The binder covers a largely helical surface on the RabBD domain of rat Rabphilin-3A, where an aliphatic stripe and an aromatic cluster are bordered by charged side chains. All structures, and every verdict on whether a mutation strengthens, weakens or preserves binding, come from computation rather than measurement.

Target sequence: QRKQEELTDEEKEIINRVIARAEKMETMEQERIGRLVDRLETMRKNVAGDGVNRCILCGEQLGMLGSACVVCEDCKKNVCTKCGVETSNNRPHPVWLCKICLEQREVWKRSGAWFFKG

Starting minibinder: MSRLLRKALELESIFERYREEDSEWGQLARFFTRIALKALRYALSSGSEKAKEVLSYQREVVDLITSRGDLRRIKRLVEEMMRILREVEREAQ

Backbone model:
Amino acid sequence: QRKQEELTDEEKEIINRVIARAEKMETMEQERIGRLVDRLETMRKNVAGDGVNRCILCGEQLGMLGSACVVCEDCKKNVCTKCGVETSNNRPHPVWLCKICLEQREVWKRSGAWFFKG
Amino acid sequence: MSRLLRKALELESIFERYREEDSEWGQLARFFTRIALKALRYALSSGSEKAKEVLSYQREVVDLITSRGDLRRIKRLVEEMMRILREVEREAQ
């Protein structure tokens, strides 16, 4: 047969199974990203404070008789220690992120946008 | 074994290897897989020579990812694959 470079039916079937499996994995990842985005939207909608005198997320009074606060590295707003997360990346100094900025970083990472960062 | 089948099996190997890896390399492998999968689909469905050209970059990209090689080189290769893939998509419109 002059088509030895042409795909046999068996070869097409194998390739289609690879494509189908890869598409399933991609769908699962997009659903995961969608859930992260949905959670972010909900968190932004439920923001209760000004990030100055009150925790940006929960609105709890900060200061001497209120909750201790930290400053989010990304948005620069004040957040209580329940709504902030201390990161332990490979940095010499740990930083704090509010839960919204932490999730935003996860979305950025999983979307592939980090790859094109210069 | 056909060249396209070899590319498909190679692609399957890389996405299986990295599907649960949380590292930057796992995310890069998954991003690359999305690009290569599109090219594979066009090469299978239409026989697009440009889609096959996109897949011709796959071996070098896979080798660089698995060896944790030069990220700048990987970026350049992937950007060229994406450029050609956009041409494939326009021609399919």

Binder helices 1 and 2 lie along the stripe, which includes target I15, V18, I19 and A22, while helices 2 and 4 meet target W114, F115 and F116. Residues belong to the binder unless assigned to the target. Each mutant is made from, and compared with, the template, the best design so far.

Changing F to I at position 31 and L to F at position 37 is expected to give a stronger binder, which becomes the template. Both sites are in helix 2. I31 keeps target F115 and F116 and adds W114, while the larger F37 keeps target A22 and trades I19 for V18. Either mutation could improve the hydrophobic fit.

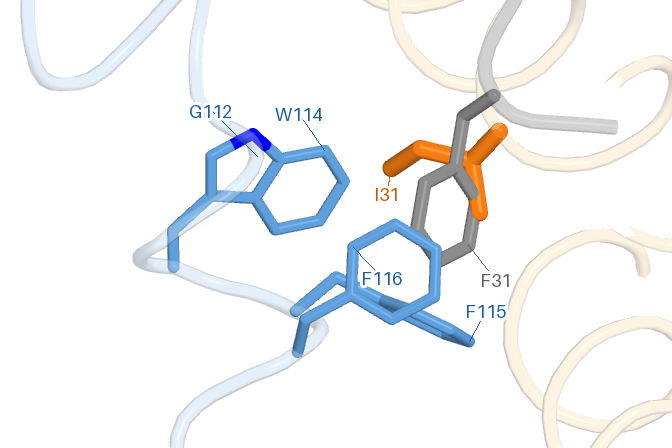
F to I at position 31 beside target G112, W114, F115 and F116, with the old side chain gray, the new orange and target residues blue. Here and below, any dashes link polar atoms that lie close in one sampled model; the text follows the consensus of the predictions, so the two can differ.

With L to I at position 40 and K to F at position 75, predicted binding is unchanged, and the template stays. Position 40 keeps target I19 but loses I15, whereas position 75, in helix 4, adds target W114 to F115. The loss and gain may cancel.

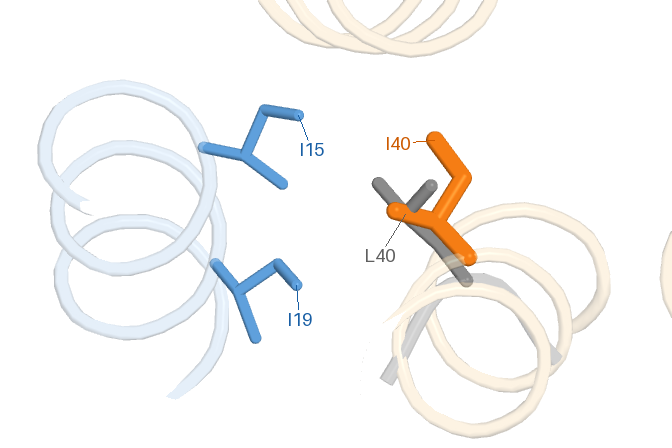
L to I at position 40, with target I15 and I19.

The mutant carrying Q to D at position 27 and I to A at position 31 is expected to bind about as well as the template and is not kept. D27 rests against target W114 but lacks the glutamine's hydrogen bond to it and contact with target K109. A31 loses target W114 yet still reaches F115 and F116, suggesting that a small side chain suffices here.

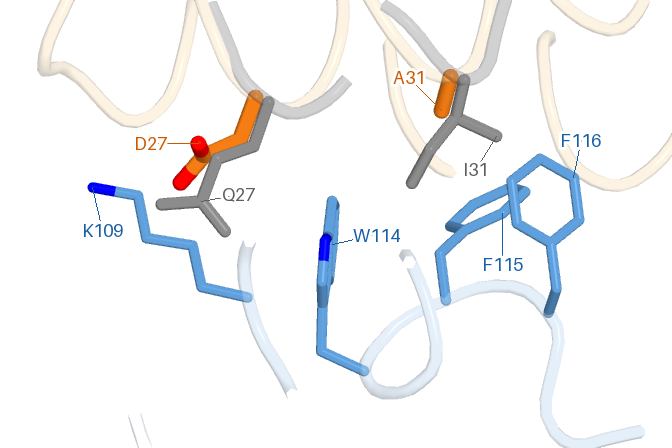
I to A at position 31 and Q to D at position 27, with target K109, W114, F115 and F116.

E to L at position 12 and R to V at position 86 make no clear difference to expected binding and are dropped. In helix 1, L12 adds target R21 to the existing contact with V18, to no evident benefit. Position 86 gives up only a marginal contact with target F116.

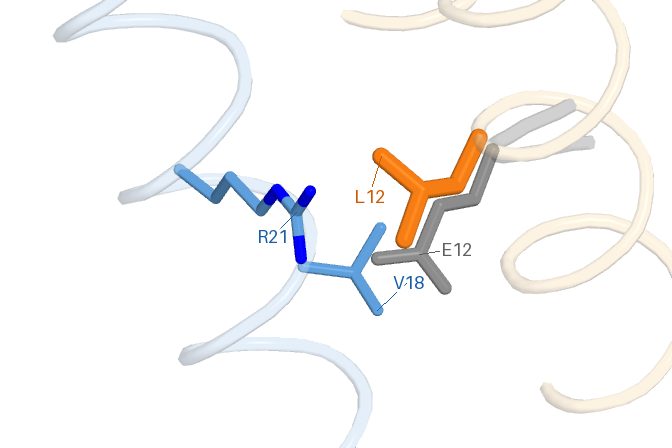
E to L at position 12, with target V18 and R21.

Combining F to E at position 15, R to Y at position 34, I to W at position 35 and R to A at position 41 leaves predicted binding level, so the template stands. The arginines' salt bridges to target E26 and E23 disappear, position 15 largely withdraws from target M25, and position 35 remains off the interface. The contacts do not explain why these losses are tolerated.

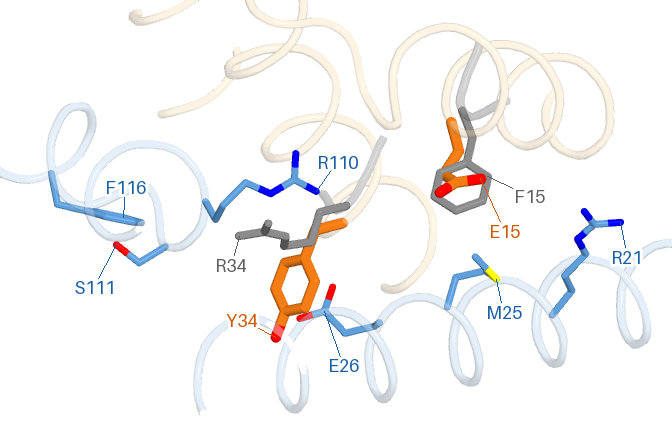
R to Y at position 34 and F to E at position 15, with target R21, M25, E26, R110, S111 and F116.

A mutant with F to A at position 15 and R to N at position 34 is expected to be a slightly stronger binder and replaces the template. A15 no longer reaches target M25. N34 only grazes target E26, losing both that salt bridge and contact with target F116. Meanwhile, E12 takes over from E16 in pairing with target R21. None of this clearly accounts for the gain.

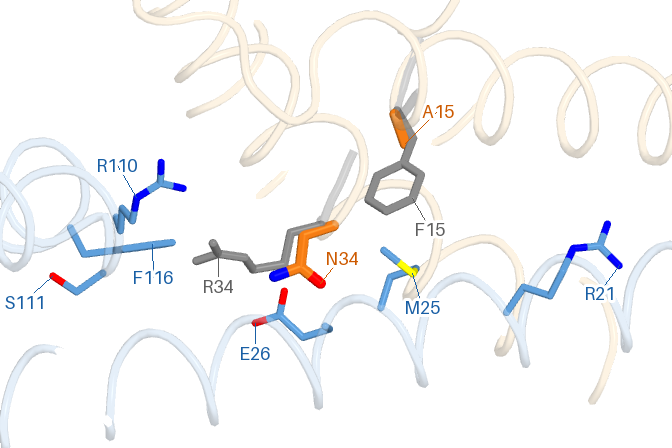
R to N at position 34 and F to A at position 15, with target R21, M25, E26, R110, S111 and F116.

From A to Q at position 15, N to R at position 34, E to R at position 79 and M to D at position 82, a slightly stronger binder is expected, and all four are carried forward. Q15, R34 and R79 form hydrogen bonds to the target backbone at A22, S111 and F115, respectively, and R34 again pairs with target E26. Together these may outweigh the near-complete loss of packing between position 82 and target F115 and F116.

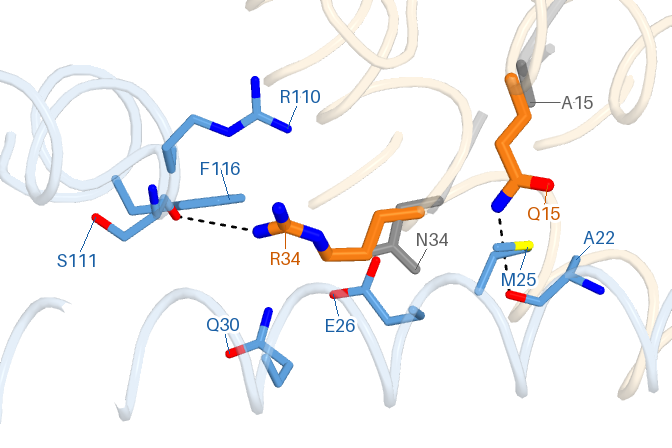
N to R at position 34 and A to Q at position 15, with target A22, M25, E26, Q30, R110, S111 and F116.

Two charge reversals, R to E at position 3 and K to E at position 75, are predicted to be neutral and are not retained. Position 3 loses its backbone hydrogen bond to target E5, and position 75 shifts from target W114 to F115. Neither site appears to need a positive charge.

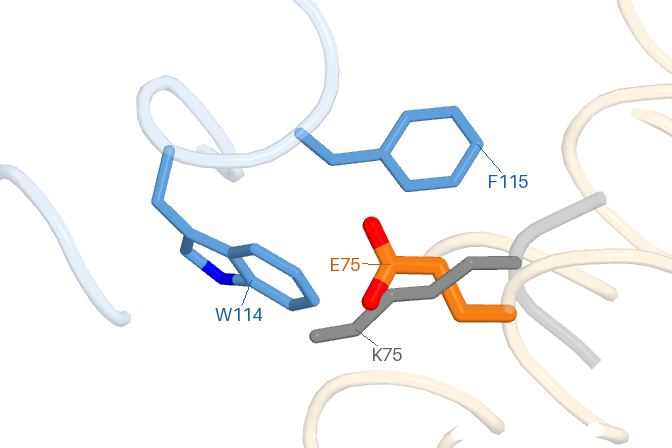
K to E at position 75, with target W114 and F115.

After K to R at position 52 and T to I at position 66, both in helix 3, expected binding is much the same and the template remains. R52 makes fuller contact with target Q4, but this loop is probably too peripheral to matter. Position 66 has no stable target contact before or after.

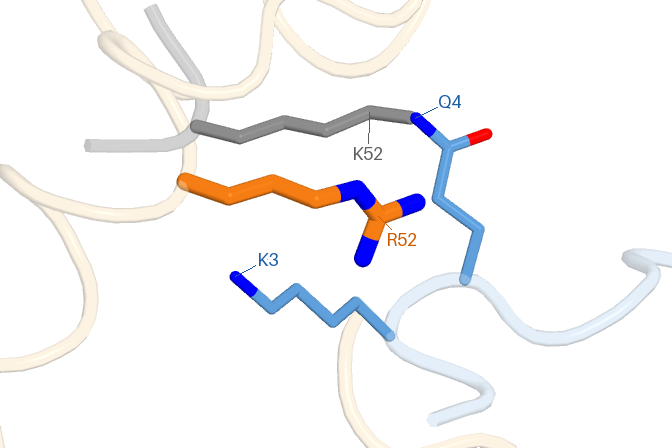
K to R at position 52, with target K3 and Q4.

L to V at position 4, E to Q at position 12, F to I at position 37 and D to M at position 82 yield what is expected, with some doubt, to be a weaker binder, which is set aside. V4 still contacts target L7 and I15, but Q12 cannot form the salt bridge to target R21, and I37 loses target V18. The hydrogen bonds from R34 and R79 to the target backbone also disappear. Renewed packing of M82 against target F115 and F116 apparently does not compensate.

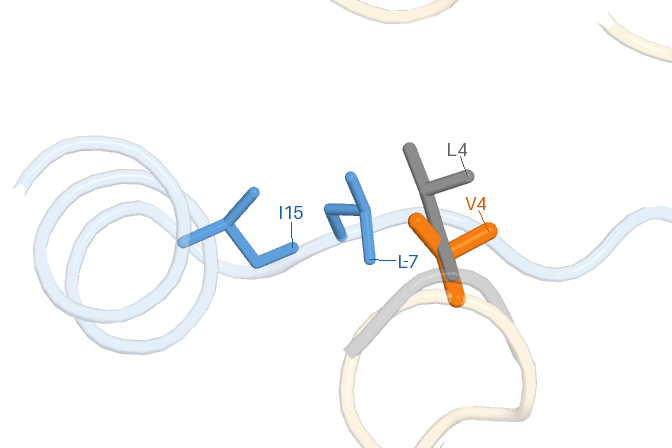
L to V at position 4, with target L7 and I15.

Pairing L to I at position 9 with I to F at position 31 is expected to produce a slightly weaker binder, so neither is adopted. Position 9 loses a faint contact with target V18. F31 touches the same target residues as I31, but L4 loses target I15 and R19 loses its backbone hydrogen bond to target R110. The bulkier ring may shift the binder, although its effect is not isolated.

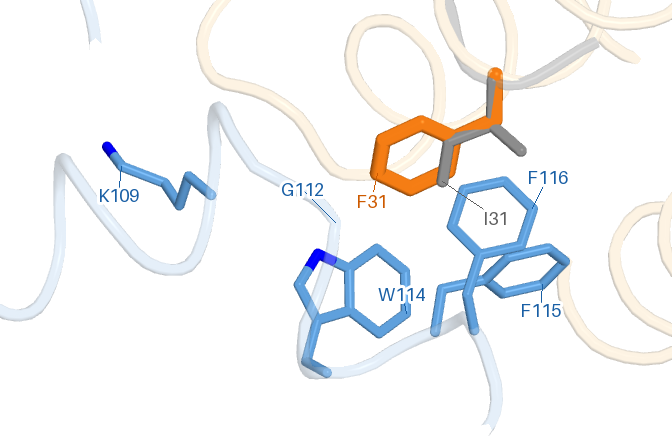
I to F at position 31, with target K109, G112, W114, F115 and F116.

With Q to P at position 27 and R to K at position 79, the mutant is expected to be a weaker binder and is discarded. Both positions keep their packing partners, but P27 loses the hydrogen bond to target W114, and K79 the one to the backbone of target F115. These losses plausibly contribute, and proline may also disturb helix 2.

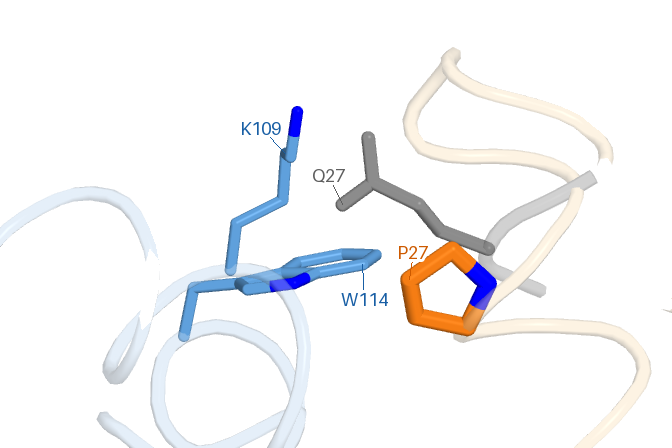
Q to P at position 27, with target K109 and W114.

Together, R to E at position 3, W to Y at position 25, L to V at position 44 and V to A at position 78 preserve predicted binding without displacing the template. E3 keeps the backbone hydrogen bond to target E5, and position 25 stays out of steady contact. V44 still reaches target K12 and I15, as A78 does target F115, which may explain why shortening them is tolerated.

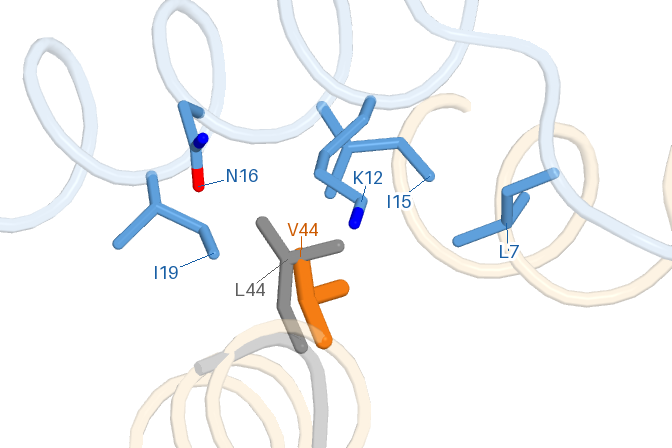
L to V at position 44, with target L7, K12, I15, N16 and I19.

A to G at position 8 with L to H at position 9 is expected to give a comparable binder, leaving the template in place. G8 loses target I15 and only brushes V18, while H9 lightly touches target I14 and V18. L4 and L5 also shed contacts, so this end of helix 1 seems forgiving.

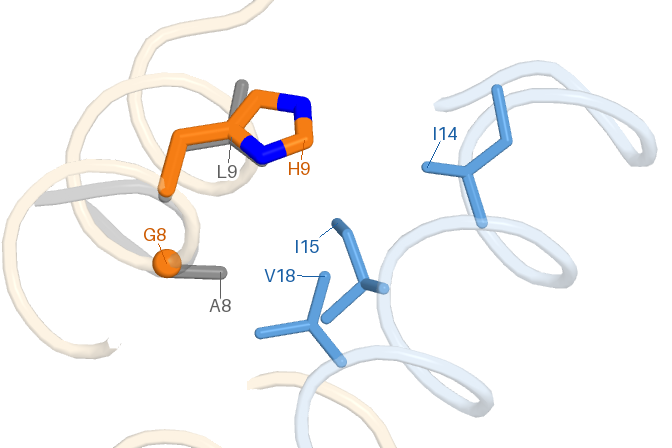
A to G at position 8 and L to H at position 9, with target I14, I15 and V18.

For L to V at position 44 and R to Q at position 59, no appreciable change in binding is expected, and neither is kept. V44 retains target K12 and I15 and adds L7, again appearing to be an adequate substitute for leucine. Position 59, in helix 3, stays outside the interface.

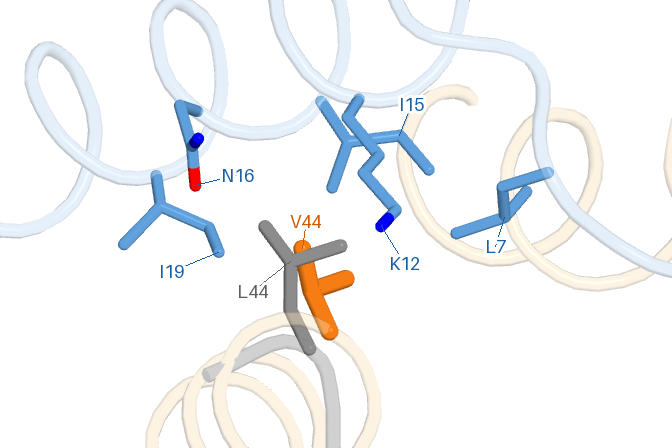
L to V at position 44, with target L7, K12, I15, N16 and I19.

The best design overall is the seventh mutant, which differs from the start by Q15, I31, F37, R79 and D82. It is expected to be a far stronger binder than the starting design, and its interface is confidently predicted.

Its sequence: MSRLLRKALELESIQERYREEDSEWGQLARIFTRIAFKALRYALSSGSEKAKEVLSYQREVVDLITSRGDLRRIKRLVREMDRILREVEREAQ

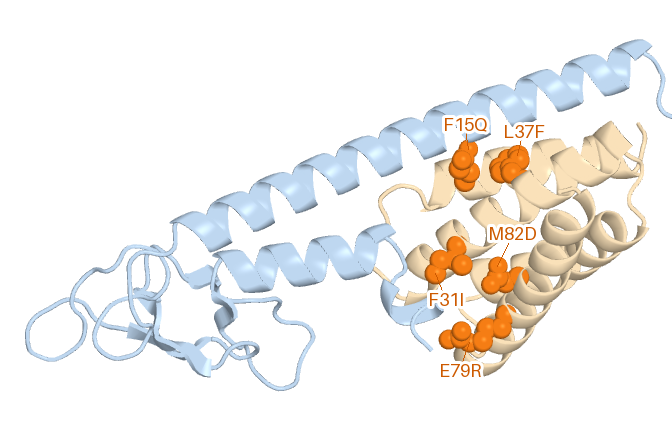
The whole final complex, with the target pale blue, the binder pale orange and side chains that differ from the start as orange spheres.

The predictions favor hydrophobic cover of both target patches. Along the stripe, an aromatic F37 meets target V18 and A22, supported by aliphatic residues at positions 4, 5, 40 and 44 around target I15. At the aromatic cluster, they favor a compact aliphatic residue such as I31, flanked by L28 and V78.

Around this packing, they favor long polar side chains that form hydrogen bonds: Q27 to target W114, and Q15, R34 and R79 to the target backbone. An acidic E12 complements target R21, although positions 12, 15 and 34 also accept other chemistries. Phenylalanine at 31, isoleucine at 37, proline at 27 and lysine at 79 are best avoided, with the caveat that each accompanies weaker predicted binding only alongside other mutations.